# Reshaping a minibinder's interface with a bacterial ASCH domain

A tyrosine on a loop of the target, a bacterial ASCH domain-containing protein, lays its ring against the β-sheet of a 90-residue minibinder. Nearby, a target helix offers a nonpolar patch and a glutamate.

Target sequence: MRALSIMQPWAWLIVHGYKPVENRKWPTSFRGPFLVHAGQKFDQAGYDVVRECYPEIQLPAPSEFPKGGIVGVATITDCVTRMNSSWFYGPYGFLLEDARPLPLVQFRGQLSFFDVPDKCLADPRAAHLTESAEVF

Starting binder: MKVKILVSIMLDDGSVAYFMIDDGKVRPKSDNLPLEEYIKVGKKALEIYKELVKEGKIPPISSFSVKMKIKTKDGKVKEYNVHVKVFPDN

Here is the predicted structure of the unmutated complex.
Amino acid sequence: MRALSIMQPWAWLIVHGYKPVENRKWPTSFRGPFLVHAGQKFDQAGYDVVRECYPEIQLPAPSEFPKGGIVGVATITDCVTRMNSSWFYGPYGFLLEDARPLPLVQFRGQLSFFDVPDKCLADPRAAHLTESAEVF
Amino acid sequence: MKVKILVSIMLDDGSVAYFMIDDGKVRPKSDNLPLEEYIKVGKKALEIYKELVKEGKIPPISSFSVKMKIKTKDGKVKEYNVHVKVFPDN
């Protein structure tokens, strides 16, 4: 399954449905579901901005964000250069739908889109993480 | 009417520069640009915002993106894609 590495706290904001767009300097023709991967780095400045501008969002403490693995799933529906959203700063925005958090699955990230083998997601402890079905 | 303005710039290395403008003052929220550049971008963004509102091109609570050029103290001209988001002042 395709994955994209996103720095925290932005990955958390995406998978919890607050941030409806991922900003990139490059466009994509990719559309469909992808795994949200949280890198090892934390954007402290971005965190402080979110606290100031979106005080209604109850963020975890900086040390409590999951990092270094898969943290959720979302769907890219479009790639735009303009959007009426306070979360868009461009120049390209990947529009996101159906965002959902998942328990952390440790996985090394890569630049741009990368593939996560389905067997990495088939861990018995992660078997209940099937798409939206909430099988358990 | 008082507003709080967030300015965001995606830099060439993929990092984002953030700063706030409130009460006409520029407050950097990141450290990945020289202070001179925060101030120059912030003042220009505020001028563009005020002019667009005055001309009726945007409402007072809005967002917009703009390309802007600034001249740094070393004489270089830098171009930024700048996103401006305006919030009501609580």
């Amino acid at each position: 399954m395709r994955a994209l590495s996103i720095m925290q706290p932005w990955a958390w904001l995406i998978v919890h449905g607050y941030k409806p767009v991922e900003n990139r300097k490059w466009p994509t023709s990719f559309r469909g579901p992808f795994l949200v991967h949280a890198g090892q780095k934390f954007d402290q400045a971005g965190y402080d901005v979110v606290r100031e501008c979106y005080p209604e969002i109850q963020l975890p403490a900086p040390s409590e964000f999951p990092k270094g693995g898969i943290v959720g799933v979302a769907t890219i529906t479009d790639c735009v250069t303009r959007m009426n959203s306070s979360w868009f700063y461009g120049p390209y925005g990947f529009l996101l739908e159906d965002a959902r958090p998942l328990p952390l699955v440790q996985f090394r990230g890569q630049l741009s889109f990368f593939d996560v083998p389905d067997k990495c997601l088939a861990d018995p402890r992660a078997a209940h993480l099937t798409e939206s079905a909430e099988v358990f | 009417m008082k507003v709080k303005i967030l300015v965001s710039i995606m830099l060439d290395d993929g990092s984002v520069a953030y700063f706030m403008i409130d009460d006409g003052k520029v407050r950097p929220k990141s450290d990945n640009l020289p202070l001179e550049e925060y101030i120059k971008v912030g003042k220009k963004a505020l001028e563009i915002y005020k002019e667009l509102v005055k001309e009726g091109k945007i409402p007072p609570i809005s967002s917009f993106s703009v390309k802007m050029k600034i001249k740094t103290k070393d004489g270089k001209v830098k171009e930024y894609n700048v996103h401006v988001k305006v919030f009501p002042d609580n």

All structures here are modeled, and the effects on binding are estimates that no experiment has tested. Each mutant is made from, and compared with, the best design so far, called the baseline. Replacements are always in the binder.

## 1. M20->I

With M20->I, computed binding goes up. On strand 2, methionine lies against E52 and C53 of the target helix, whereas isoleucine touches only E52. The contacts do not explain the gain, though a β-branched side chain may suit the strand. I20 joins the baseline.

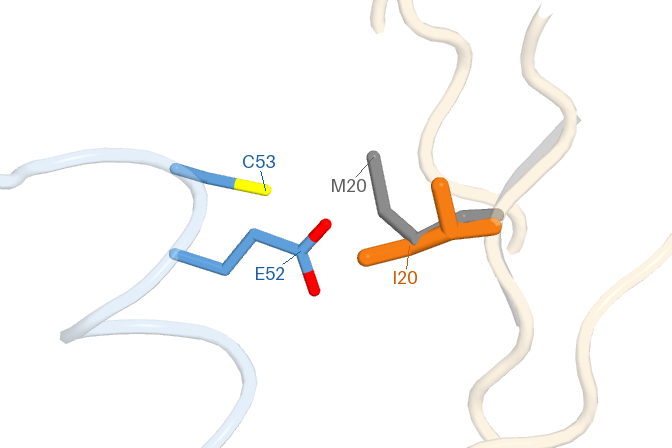
M20->I beside target E52 and C53, with the old side chain in gray, the new one in orange and target residues in blue. Throughout, dashed lines are the polar contacts of just the one model drawn; the description keeps to bonds found in a majority of the models.

## 2. K4->N and D12->E

Together, K4->N and D12->E make a far poorer predicted binder. In the baseline, K4 on strand 1 forms a salt bridge with target E52, and loop residue D12 forms one with target K25. The mutant cannot be placed reliably on the target. Asparagine removes a charge and glutamate moves one farther out, so either could be responsible.

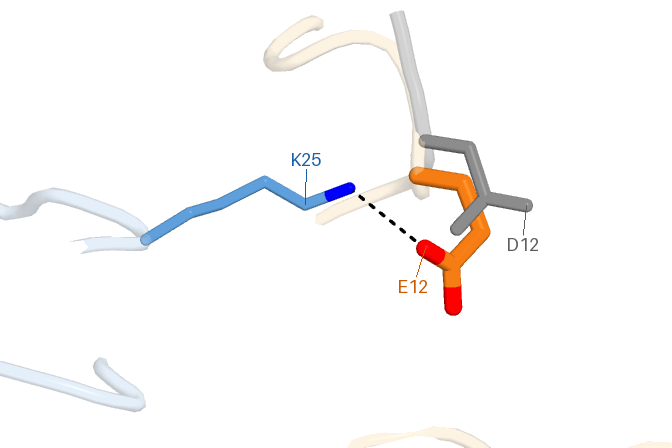
D12->E near target K25.

## 3. M10->R

The predicted effect of M10->R is negative. M10, on strand 1, nestles among target N23, K25 and Y89, the loop tyrosine. No dependable binding arrangement emerges with arginine, perhaps because it brings a positive charge close to that of K25.

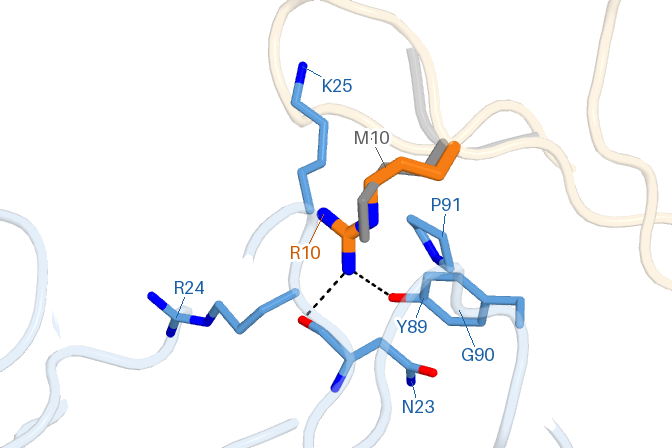
M10->R among target N23, R24, K25 and Y89.

## 4. L6->Y and S30->F

Computed binding drops sharply with L6->Y and S30->F. L6 on strand 1 covers target V49 and C53, while loop residue S30 only grazes target A45. The mutant's position is uncertain. One or both aromatic rings may be too bulky to fit against the helix.

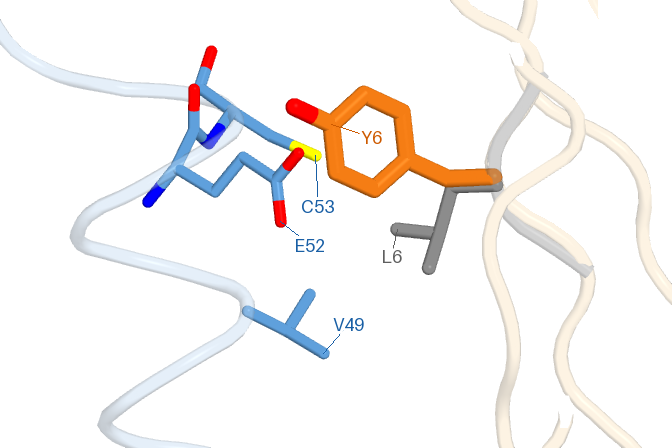
L6->Y, overlaid on the baseline pose, with target V49, E52 and C53.

## 5. K4->Y, V16->W and F87->M

Combining K4->Y, V16->W and F87->M has a strongly negative predicted effect. In the baseline, K4 pairs with target E52, V16 on strand 2 meets target Y89, and F87 on strand 5 rests on target C53 and Y54. No trustworthy complex results. The lost charge, crowding by tryptophan and the missing phenyl ring are all possible causes.

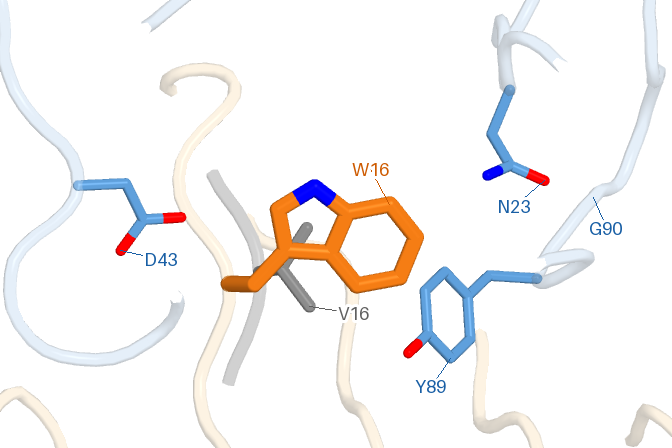
V16->W with target N23, D43, Y89 and G90.

## 6. M10->S and D12->Y

The mutant carrying M10->S and D12->Y is a poorer predicted binder. Serine only brushes target Y89, where methionine also reached N23 and K25. Tyrosine at position 12 trades the salt bridge to target K25 for a backbone hydrogen bond. Reduced packing and the missing charge pair may both contribute.

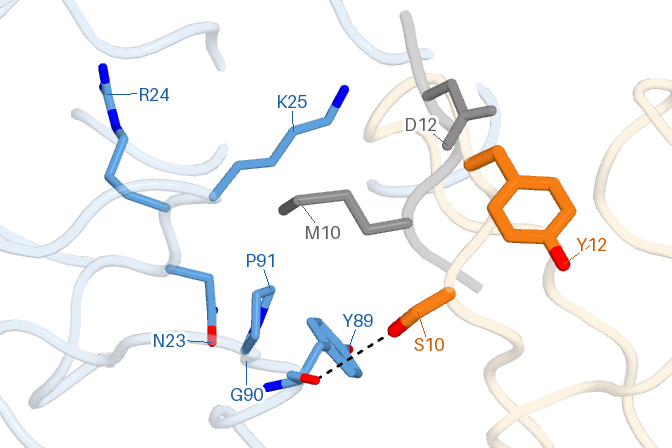
M10->S and D12->Y facing target N23, R24, K25 and Y89.

## 7. F87->Y

F87->Y sends computed binding steeply down. Phenylalanine sits against target C53 and Y54, and adding just a hydroxyl leaves the binder without a well-defined placement. The site may lack room for that group, or a hydrogen-bonding partner to compensate for burying it.

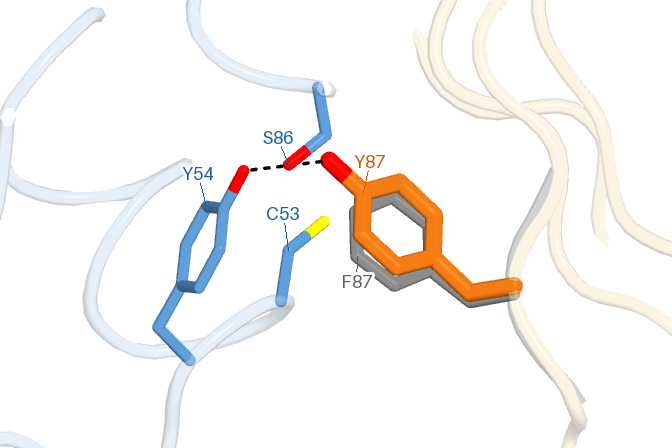
F87->Y next to target C53, Y54 and S86.

## 8. K29->M and S63->K

K29->M with S63->K gives a much poorer predicted binder. Loop residue K29 leans on target V49 and forms a salt bridge with E52, while S63 on strand 4 skims target N84 and S85. The mutant's model is too uncertain to show new contacts. Either losing the salt bridge or putting a long, charged side chain beside the target loop could be costly.

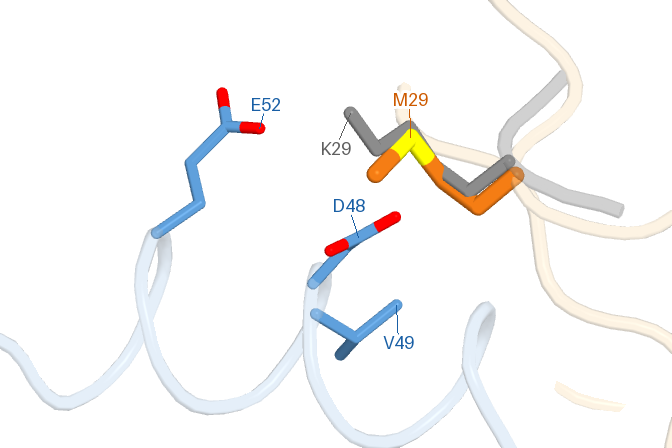
K29->M alongside target D48, V49 and E52.

## 9. S63->V and K85->A

S63->V with K85->A gives a much better predicted binder. Where serine made only glancing contact, V63 settles against target N84, S85 and S86. On strand 5, the binder's A85 keeps the contact that lysine had with target S86.

Elsewhere, binder F87 now reaches target S86, binder K4 hydrogen-bonds to the backbone of target E52, and binder D22 no longer sits near that glutamate's like charge. Adding nonpolar surface while trimming a long side chain may let the sheet seat more closely, although the two effects cannot be separated. Both replacements enter the baseline.

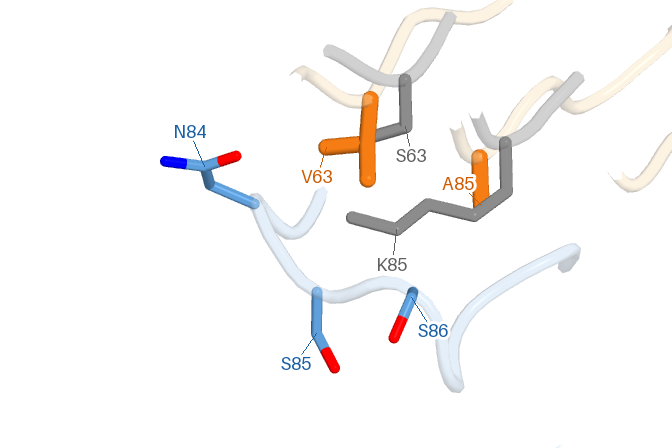
S63->V and K85->A with target N84, S85 and S86.

## 10. S8->V and M10->N

Computed binding is about the same after S8->V and M10->N. On strand 1, valine touches target Y89 as serine did. Asparagine gives up methionine's contacts with target N23, R24, K25 and P91, but stays against Y89 and hydrogen-bonds to the backbone of Y89 and G90.

Binder D12 also loses a backbone hydrogen bond to target K25, while binder Y18 leaves target W10 and gains a hydrogen bond to target D43. The new polar contacts may offset the losses. The baseline is retained.

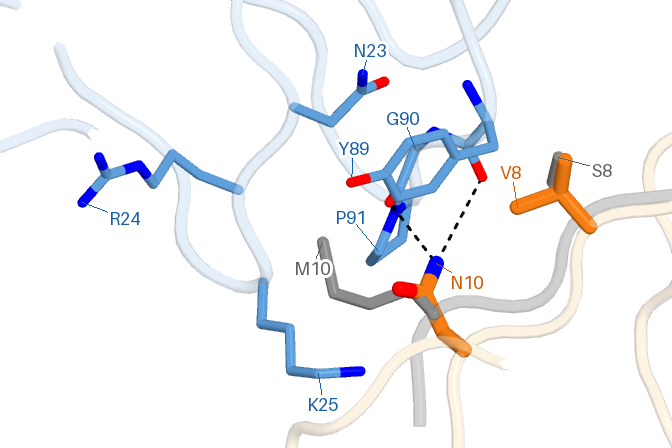
M10->N and S8->V near target N23, K25, Y89 and G90.

## 11. L6->I, M10->E and F87->W

The predicted effect of L6->I, M10->E and F87->W is large and negative. In the baseline, L6 and F87 both touch target C53, and M10 spans the target's K25 and Y89 loops. The mutant has no reliable pose. Altered branching, a charge in a packed site or a larger ring could each spoil the fit.

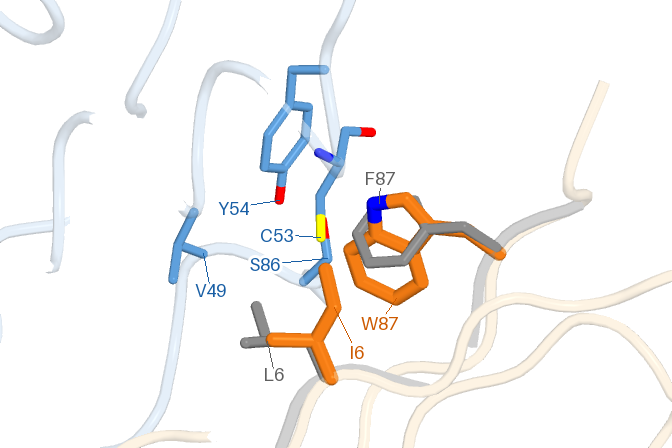
F87->W and L6->I, overlaid on the baseline pose, with target V49, C53, Y54 and S86.

## 12. D22->R, K29->M and S30->N

Computed binding rises with D22->R, K29->M and S30->N. On strand 2, D22 had no consistent partner, whereas arginine forms a salt bridge with target E52. M29 gives up lysine's bridge to that glutamate and lies along target D48 and V49. N30 meets target A45 more fully than serine did.

K29->M also appeared in mutant 8, so the drop there may have come from S63->K, or from losing a salt bridge that R22 now replaces. All three replacements are carried forward.

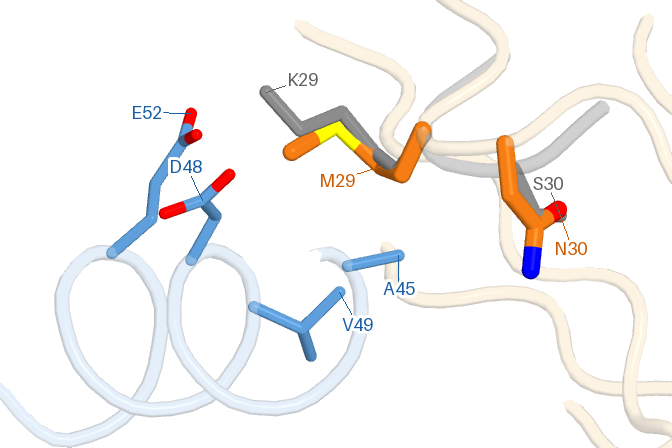
K29->M and S30->N beside target A45, D48, V49 and E52.

## 13. V16->K and I20->V

V16->K plus I20->V has a negative predicted effect. Lysine still touches target Y89, but brings a charge where valine was nonpolar. I20 reaches target V49, E52 and C53 in this baseline, and the shorter V20 keeps only E52. Thinner coverage of the helix is a plausible cause, though the lysine may share the blame.

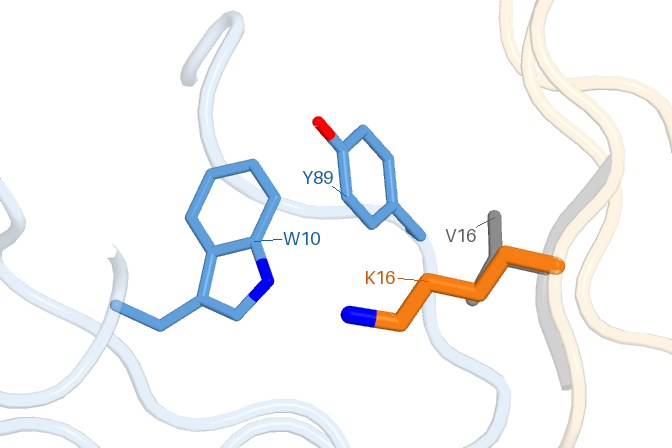
V16->K with target W10 and Y89.

## 14. Y18->F

Y18->F leaves computed binding essentially unchanged. This strand 2 tyrosine contacts target W10, A45, G46 and V49 and hydrogen-bonds to D43. Phenylalanine keeps W10 and V49, loses the others and picks up target Y89. The hydroxyl therefore seems dispensable while the ring remains. The baseline keeps Y18.

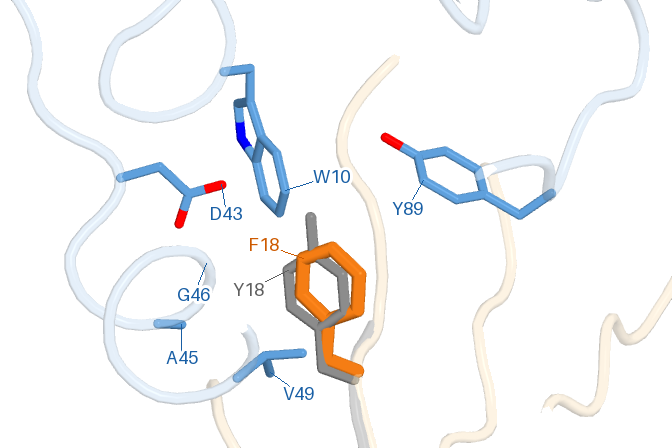
Y18->F amid target W10, D43, A45, G46, V49 and Y89.

## 15. S8->V

On its own, S8->V has a neutral predicted effect. Either side chain rests against target Y89, and the baseline keeps serine. This suggests that M10->N was also roughly neutral in mutant 10.

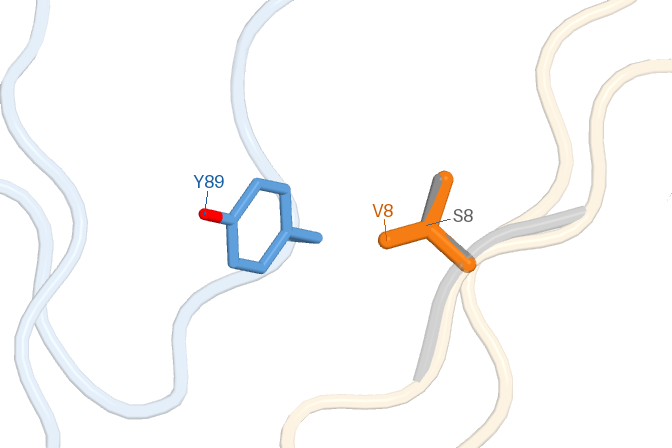
S8->V next to target Y89.

## 16. I20->Y

I20->Y yields a far poorer predicted binder. Tyrosine still lies against target E52 and C53, but exchanges isoleucine's packing against V49 for a hydrogen bond to its backbone. Binder Y18 also loses contact with target W10. The larger ring may disturb neighboring packing more than a hydrogen bond can repay.

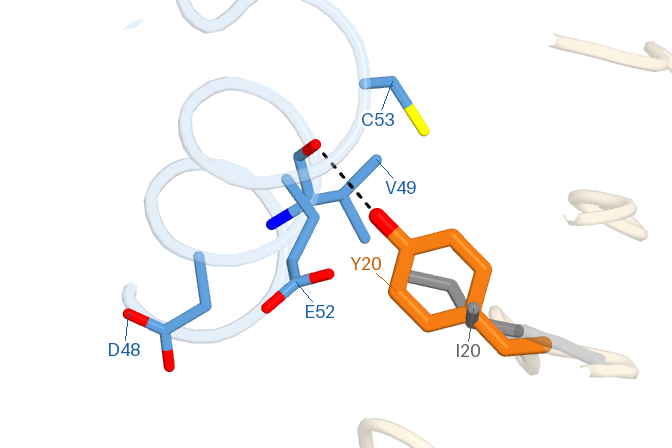
I20->Y alongside target D48, V49, E52 and C53.

## The resulting design

The best design is mutant 12, a far better predicted binder than the start, with a confidently modeled interface. It carries M20->I, D22->R, K29->M, S30->N, S63->V and K85->A.

Final binder: MKVKILVSIMLDDGSVAYFIIRDGKVRPMNDNLPLEEYIKVGKKALEIYKELVKEGKIPPISVFSVKMKIKTKDGKVKEYNVHVAVFPDN

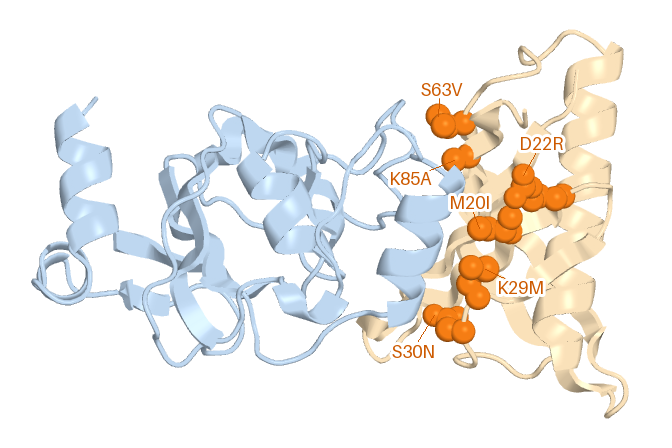
The whole final complex, with the target in pale blue, the binder in pale orange and side chains that differ from the start as orange spheres.

## What this target wants from a binder

Around target V49, C53 and Y54, the predictions favor closely fitted nonpolar side chains: binder L6, I20 and F87. Tyrosine at position 20 or 87 is enough to lower computed binding sharply. Target E52 is best met by positive residues, with binder R22 and R27 forming salt bridges and K4 bonding to its backbone. Binder M29 and N30, favored together with R22, extend coverage of the helix.

On the target loop from N84 to S86, the predictions favor the small nonpolar pair V63 and A85. Binder S8, M10, V16 and H83 surround target Y89. Position 8 accepts serine or valine, and position 10 appears to need either methionine's reach or asparagine's hydrogen bonds. Nearby, position 18 takes tyrosine or phenylalanine against target W10 and V49.

The predictions argue against arginine at position 10. Other charges at 10 or 16, lysine at 63, large rings at 6, 16 or 30, and replacing K4 or D12 also look risky, though that evidence comes only from combined replacements.